# Designing a nanobody against the spore protein Tlp

The target is Tlp, a small, acid-soluble spore protein from Bacillales.

Target sequence: MTNRRPSPDDRSDNVEKLQENVQNTIRNIEKSHDAYEFSTDKEKELLRQKNEKREAAIEGMREEIKDEAEDH

Starting nanobody, numbered sequentially along the chain: QVQLQESGGGLVQSGGSLRLSCAASRNSSSILYMGWYRQAPGNQRELVASIYKDGLTYYVDSVKGRFTISRDIAENTVYLQMNSLNPEDTAVYYCKGMVRERGLPVFYWGKGTQVTVSS

Here is the predicted structure of the unmutated complex.
């Protein structure tokens, strides 16, 4: 049976990947903000819905990062 | 509207330290994210460090162990303590904030502060 518990290197890579994903998601929110000024009311509502999902994803990733830090 | 103002830049010798400040306007209780970015001549502006509303910090590899981001929530100010500076850290440093306004995230940039590290 292979050991399924992540090694210390695997956990460090996981936290780093999560942090990069948070930054990428923030960048995507920023791109939608750049479009906002010239958006119709319908387009603004779609952007709001997308950004709500993005913010929820950031919250989940940040909680996972904090969980990884507390295990140490 | 939120206004961001950087301060604390200047000329410093290699190995030295600087502390940057980014003050936000008083109506910014909805700040979700604050980040420090830098732009050297001929390069794109790049993230250096950031802090989220719950205090979680992030650093790029090139500054880990040398730079520390922190905030004073009561003063709406974010700091970047830069230690062990080297000439490669020379750049204009910008503060960026993500603020929730009318249900939407909105981004603001400061005007930038020059940091010059001499050899």
């Amino acid at each position: 049976m292979t050991n399924r518990r992540p090694s210390p290197d695997d956990r460090s890579d996981n936290v780093e990947k999560l942090q990069e994903n948070v930054q990428n998601t923030i960048r995507n929110i920023e791109k939608s903000h750049d479009a906002y000024e010239f958006s119709t009311d319908k387009e603004k509502e779609l952007l709001r819905q997308k950004n709500e999902k993005r913010e929820a994803a950031i919250e989940g990733m940040r909680e996972e990062i904090k969980d990884e830090a507390e295990d140490h | 509207q939120v206004q961001l103002q950087e301060s604390g830049g200047g000329l410093v010798q290699s190995g030295g330290s600087l502390r940057l400040s980014c003050a936000a306007s008083r109506n910014s209780s909805s700040i979700l994210y604050m980040g420090w970015y830098r732009q050297a001549p001929g390069n794109q502006r790049e993230l250096v460090a950031s802090i989220y509303k719950d205090g979680l910090t992030y650093y790029v590899d090139s500054v880990k162990g040398r730079f520390t981001i922190s905030r004073d929530i009561a003063e709406n100010t974010v700091y970047l303590q830069m230690n062990s500076l080297n000439p490669e850290d020379t750049a204009v440093y910008y503060c960026k904030g993500m603020v929730r306004e009318r249900g939407l995230p909105v981004f603001y940039w400061g005007k930038g502060t020059q940091v010059t590290v001499s050899s």

None of these binders has been made or tested, so all structures and outcomes are computed predictions.

## p.Arg100Tyr and p.Gly103Ala

Q: In the binder's CDR3 loop, Arg100 forms a salt bridge with target Glu55, and Gly103 grazes target Arg48. What happens with tyrosine and alanine in their places?

A: The candidate ranks worse than the starting design, which remains the running best. It cannot be placed reliably on the target. Losing the positive charge may matter, but the effects of the two mutations cannot be separated.

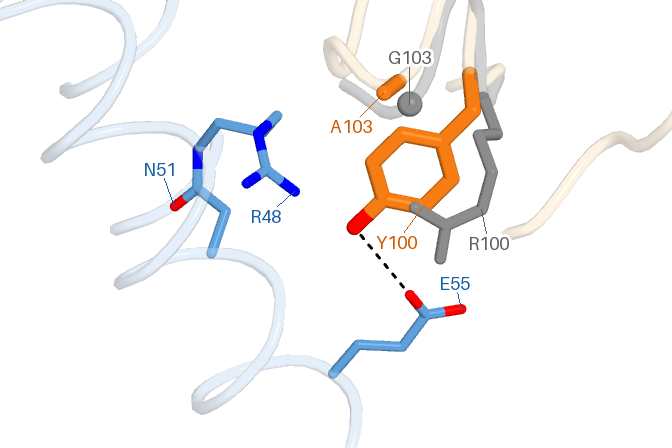
Mutations p.Arg100Tyr and p.Gly103Ala, with old side chains gray, new ones orange, and target Arg48, Asn51 and Glu55 blue. In every panel, a dashed line is a polar contact in that particular model; the text follows the consensus of the predictions, so the two can differ.

## p.Tyr52Val

Q: Binder Tyr52, in CDR2, rests against target Ile58 and Arg62. How does a smaller valine fare?

A: It ranks about the same and is not kept. Valine only brushes target Val22 and Ile58, and binder Asp54 loses its packing against target Arg62. The contacts do not explain why this costs so little.

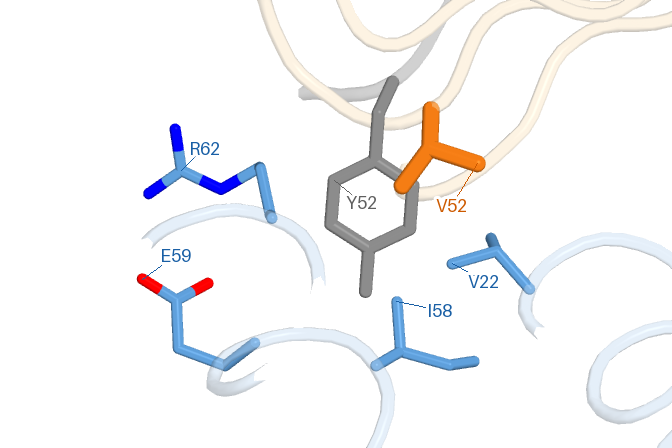
Mutation p.Tyr52Val with target Val22, Ile58, Glu59 and Arg62.

## p.Leu56Tyr and p.Pro105Asn

Q: Leu56 in CDR2 lies against target Arg62 and Ile65, while Pro105 in CDR3 meets target Ile29 and Asn51. What do tyrosine and asparagine do here?

A: Together they rank worse and are dropped. The complex is too uncertain to show new contacts. Either mutation might disturb a nonpolar contact, tyrosine through bulk or asparagine through polarity.

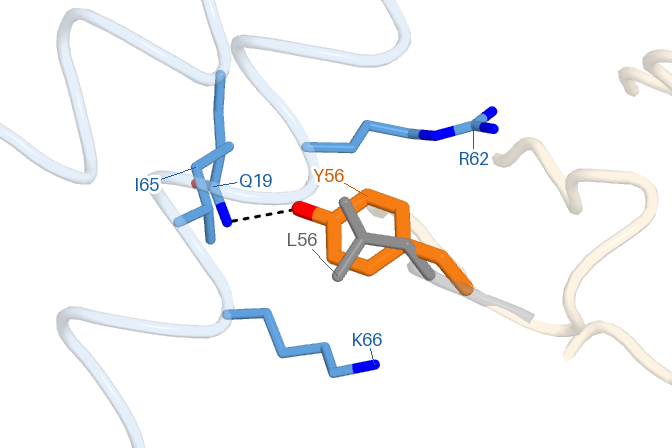
Mutation p.Leu56Tyr with target Gln19, Arg62, Ile65 and Lys66.

## p.Ser50Asn and p.Tyr58Ser

Q: In CDR2, Ser50 hydrogen-bonds to target Gln23, and Tyr58 leans on target Gln19 and Gln23. What if the first grows to asparagine and the second shrinks to serine?

A: The pair ranks worse, so the starting design stays. No dependable binding geometry emerges. Both mutations may upset the fit around target Gln23, and neither can be singled out.

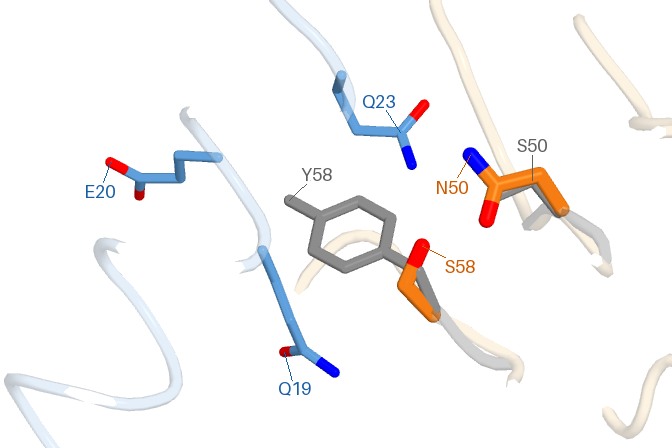
Mutations p.Ser50Asn and p.Tyr58Ser laid onto the earlier design's pose, with target Gln19, Glu20 and Gln23.

## p.Tyr58Leu

Q: What if only binder Tyr58 changes, with leucine replacing the ring that lies against target Gln19 and Gln23?

A: This also ranks worse and is set aside. Its placement is uncertain, so it is only an inference that leucine fits this surface less well than tyrosine.

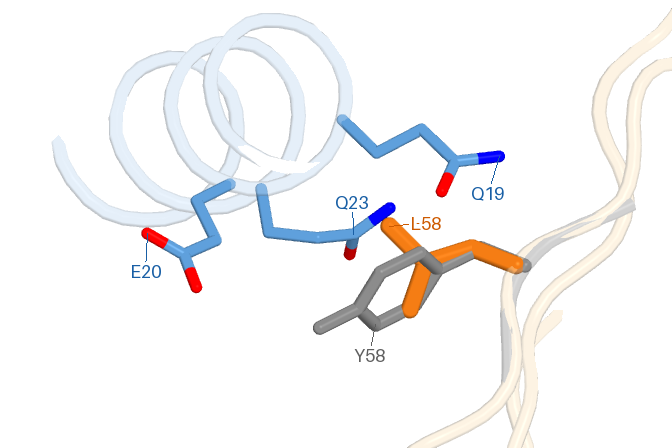
Mutation p.Tyr58Leu laid onto the earlier design's pose, with target Gln19, Glu20 and Gln23.

## p.Gly55Asp

Q: Gly55 in CDR2 has no consistent contact with the target. What does a negatively charged aspartate do there?

A: The candidate ranks better and becomes the running best. Asp55 forms salt bridges with target Arg62 and Lys66, which sit one helical turn apart. Matching this positive patch is the likely benefit. Binder Tyr52 also gains a hydrogen bond to target Glu59, and binder Tyr33 settles against target Gln23.

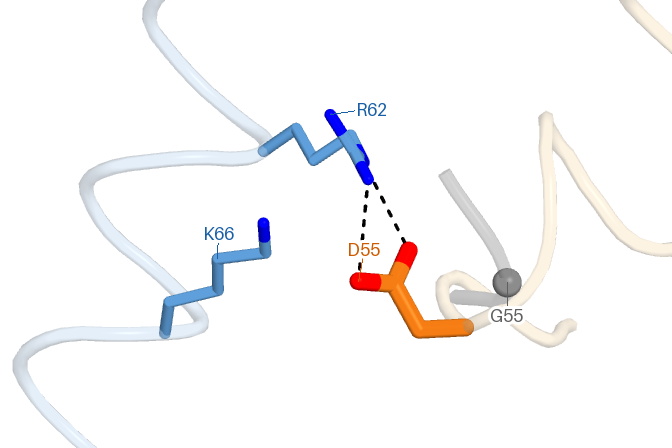
Mutation p.Gly55Asp with target Arg62 and Lys66.

## p.Tyr58Arg

Q: In the running best, binder Tyr58 covers target Gln19, Glu20 and Gln23. How does a long, positive arginine compare?

A: Arginine ranks worse, and tyrosine stays. Only the packing against target Gln23 survives, and no salt bridge to Glu20 appears. The flexible chain seems to give up surface contact without a return from its charge.

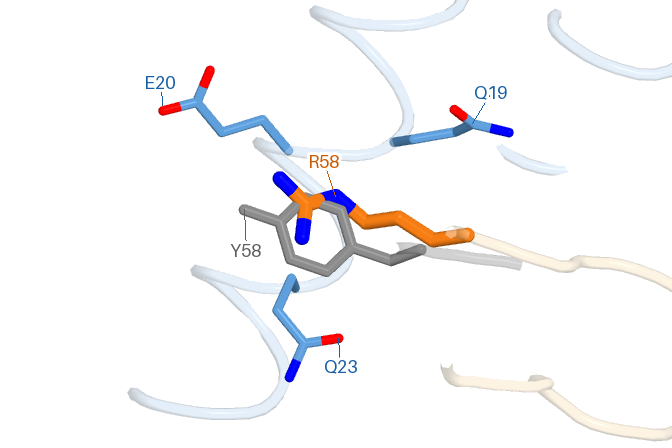
Mutation p.Tyr58Arg with target Gln19, Glu20 and Gln23.

## p.Leu32Pro and p.Tyr58Ile

Q: Leu32 in CDR1 just reaches target Glu55, while binder Tyr58 lies over target Gln19, Glu20 and Gln23. What follows when they become proline and isoleucine?

A: The pair ranks better, and both mutations are carried forward. Pro32 still only skims target Glu55, while binder Ile58 meets target Gln19 and Val22. Elsewhere, binder Val106 gains packing against target His33, and binder Tyr52 and Lys96 lose some of theirs.

Isoleucine branches close to the backbone and may suit the nonpolar Val22 in a way that leucine does not. However, leucine was tried on a different background, and Pro32 may help by stiffening its loop, so the credit stays with the pair.

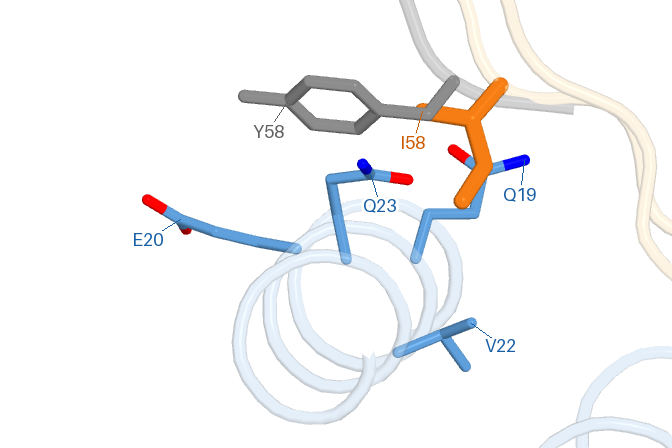
Mutation p.Tyr58Ile with target Gln19, Glu20, Val22 and Gln23.

## p.Tyr33Arg

Q: Tyr33 in CDR1 hydrogen-bonds to target Gln23 and presses against Gln23 and Ile26. What is the effect of arginine?

A: The candidate ranks far worse and is discarded. No trustworthy complex is predicted. Arginine can donate hydrogen bonds, but it probably cannot replace an aromatic ring beside the target's nonpolar Ile26.

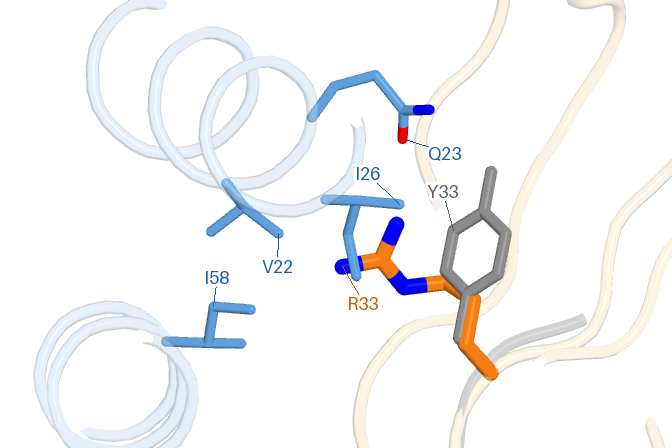
Mutation p.Tyr33Arg laid onto the earlier design's pose, with target Val22, Gln23, Ile26 and Ile58.

## p.Pro105Tyr

Q: Pro105 in CDR3 touches target Ile29 and Asn51. How does the much larger tyrosine fare?

A: Tyrosine ranks better and joins the running best. It keeps those partners and extends to target His33 and Glu55, with a hydrogen bond to Glu55 and a backbone hydrogen bond to His33. Binder Arg102 also gains a backbone hydrogen bond to target Arg48. A larger side chain and a backbone freed from proline's ring may both help.

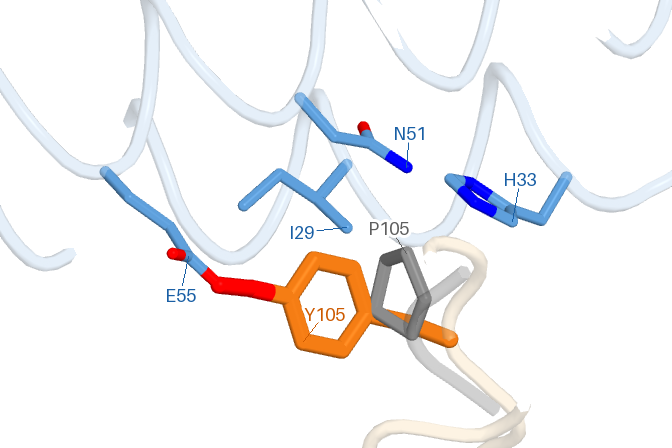
Mutation p.Pro105Tyr with target Ile29, His33, Asn51 and Glu55.

## p.Asp55Gly

Q: Binder Asp55 pairs with target Arg62 and Lys66. With other positions now changed, what does a return to glycine do?

A: The reversal ranks far worse, so Asp55 stays. The binder no longer has a well-defined position on the target. Glycine cannot form the salt bridges, which supports the idea that they anchor CDR2.

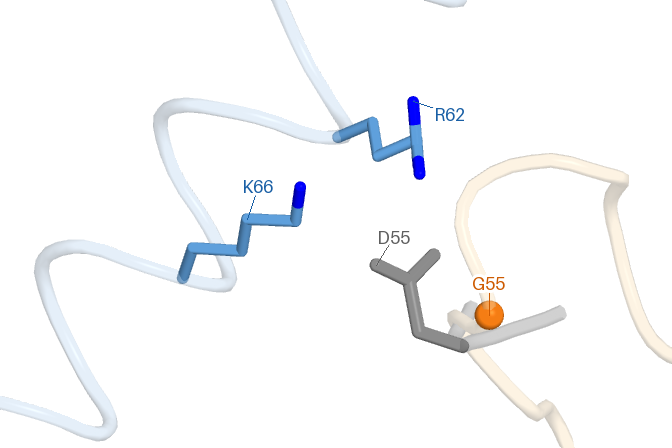
Mutation p.Asp55Gly laid onto the earlier design's pose, with target Arg62 and Lys66.

## p.Leu104Lys

Q: Leu104 in CDR3 sits among target His33, Tyr36, Leu47 and Arg48. What happens when it becomes a charged lysine?

A: The ranking is essentially unchanged, and leucine is retained. Lysine keeps only the packing against target Tyr36, while binder Tyr52 gains a hydrogen bond to target Glu55. Gains may offset losses, or leucine's extra contacts may be worth little.

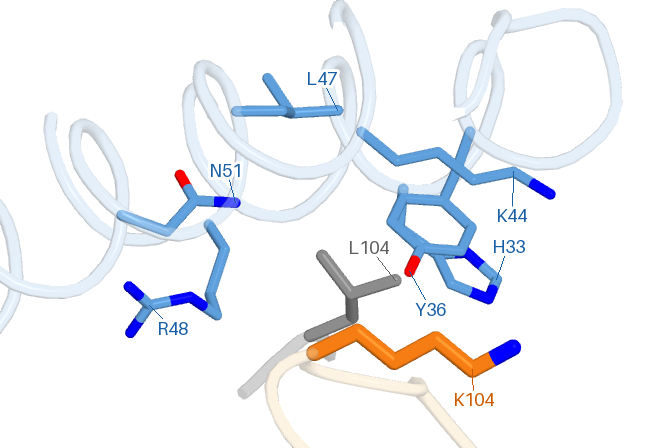
Mutation p.Leu104Lys with target His33, Tyr36, Lys44, Leu47, Arg48 and Asn51.

## p.Tyr105Leu

Q: Binder Tyr105 contacts target Ile29, His33, Asn51 and Glu55, with hydrogen bonds to Glu55 and, through the backbone, His33. How does leucine compare?

A: Leucine ranks better, giving a new running best. It lies against target Ile29 and Glu55 and makes a backbone hydrogen bond to target Tyr36. Binder Phe107 now rests on target His33 and gains a backbone hydrogen bond to it.

Tyrosine's hydroxyl therefore looks dispensable. Both residues may improve on proline by offering nonpolar bulk on a freer backbone, with leucine leaving more room for Phe107.

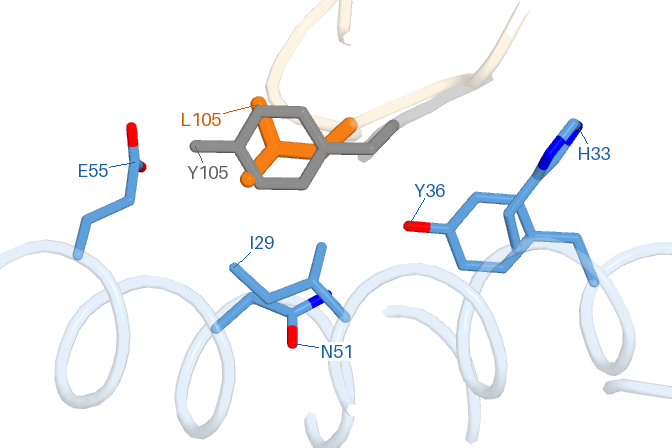
Mutation p.Tyr105Leu with target Ile29, His33, Tyr36, Asn51 and Glu55.

## p.Phe107His

Q: Phe107 in CDR3 spans target Ile26, Ile29, Glu30 and His33. What does histidine, a smaller and more polar ring, do in its place?

A: It ranks far worse and is not adopted. His107 retains only the contact with target Glu30, and binder Thr57 and Leu105 lose their backbone hydrogen bonds to the target. The target's isoleucines appear to need a hydrophobic partner here.

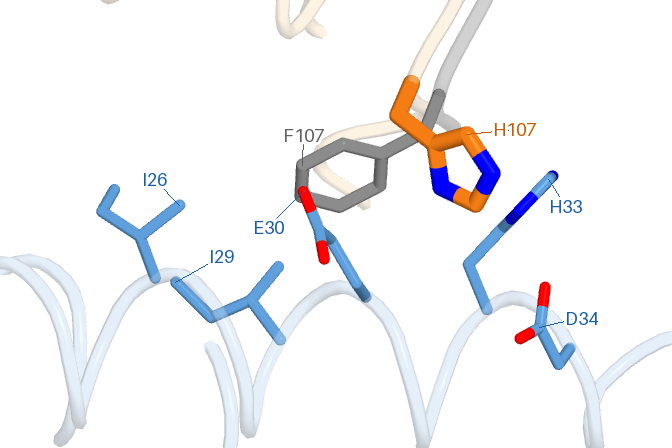
Mutation p.Phe107His with target Ile26, Ile29, Glu30, His33 and Asp34.

## p.Tyr33Gly

Q: Binder Tyr33 still hydrogen-bonds to target Gln23 and covers Gln23 and Ile26. What if its side chain is removed?

A: With glycine the candidate ranks far worse, and tyrosine remains. Gly33 makes no lasting target contact, and binder Met98 and Val106 lose their packing against target Ile29 and His33, respectively. Taken with the arginine result, this suggests that the ring both fits its own patch and helps seat CDR3.

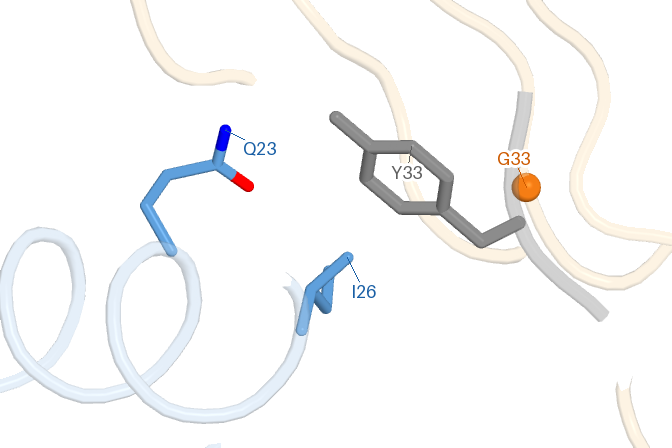
Mutation p.Tyr33Gly with target Gln23 and Ile26.

## p.Val106Lys

Q: Val106 in CDR3 leans on target His33. What comes of a longer, charged lysine?

A: The candidate ranks about level with the running best, which keeps valine. Lysine holds the contact with target His33 and also reaches Tyr36. Its hydrocarbon stem may stand in for valine, with the added contact bringing no evident benefit.

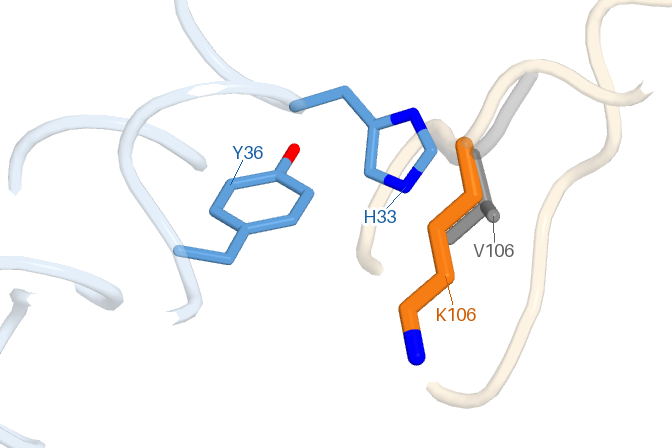
Mutation p.Val106Lys with target His33 and Tyr36.

## p.Thr57Ile

Q: Thr57 in CDR2 makes a backbone hydrogen bond to target Gln19. How does the nonpolar isoleucine fare?

A: The ranking hardly moves, and threonine stays. Ile57 makes the same bond, probably because a backbone contact depends little on which of these branched side chains is attached.

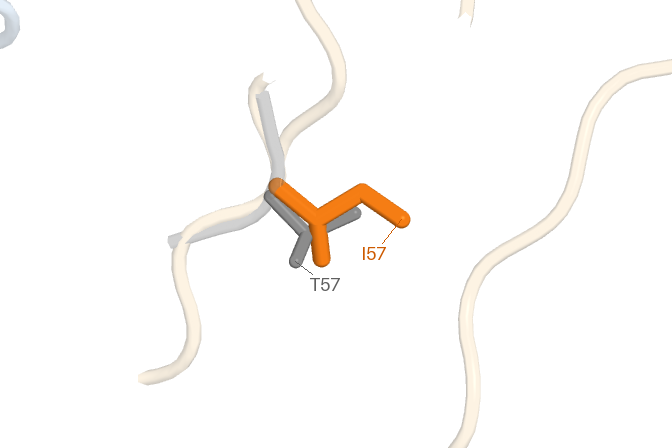
Mutation p.Thr57Ile, with no target residue close enough to be drawn.

## What Tlp wants from a binder

The overall best design carries p.Leu32Pro, p.Gly55Asp, p.Tyr58Ile and p.Pro105Leu, the last reached by way of tyrosine. It ranks far better than the starting design, and its interface is predicted with confidence.

Final sequence: QVQLQESGGGLVQSGGSLRLSCAASRNSSSIPYMGWYRQAPGNQRELVASIYKDDLTIYVDSVKGRFTISRDIAENTVYLQMNSLNPEDTAVYYCKGMVRERGLLVFYWGKGTQVTVSS

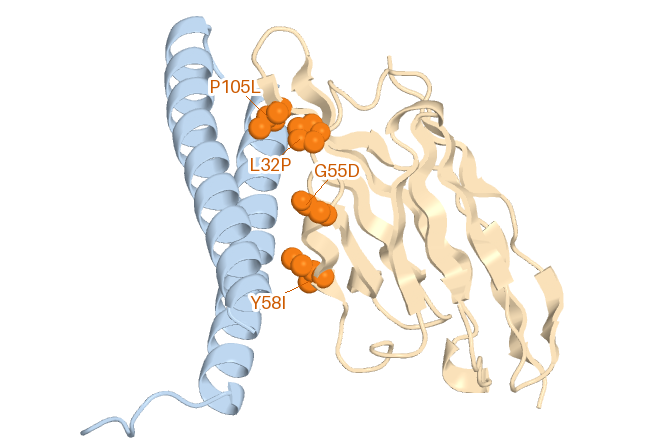
The whole final complex, with the target pale blue, the binder pale orange and the side chains that differ from the start as orange spheres.

The predictions favor a binder that covers the nonpolar patch at target Ile26 and Ile29. That calls for tyrosine at binder position 33, where it also hydrogen-bonds to target Gln23, phenylalanine at 107, and a sizeable nonpolar residue at 105, where leucine is the best of those tried.

They also favor a negative charge at binder position 55, facing target Arg62 and Lys66. Isoleucine at binder position 58, against target Gln19 and Val22, is supported only in company with Pro32. Binder Lys53, Lys96 and Arg100 form modelled salt bridges with target Glu59, Glu30 and Glu55, respectively, though no candidate isolates their value.

The changes to avoid most are arginine or glycine at binder position 33, histidine at 107 and a return to glycine at 55. Leucine and arginine at 58 also rank worse than tyrosine. Binder positions 52, 57, 104 and 106 each tolerate the one replacement tried, without a predicted gain.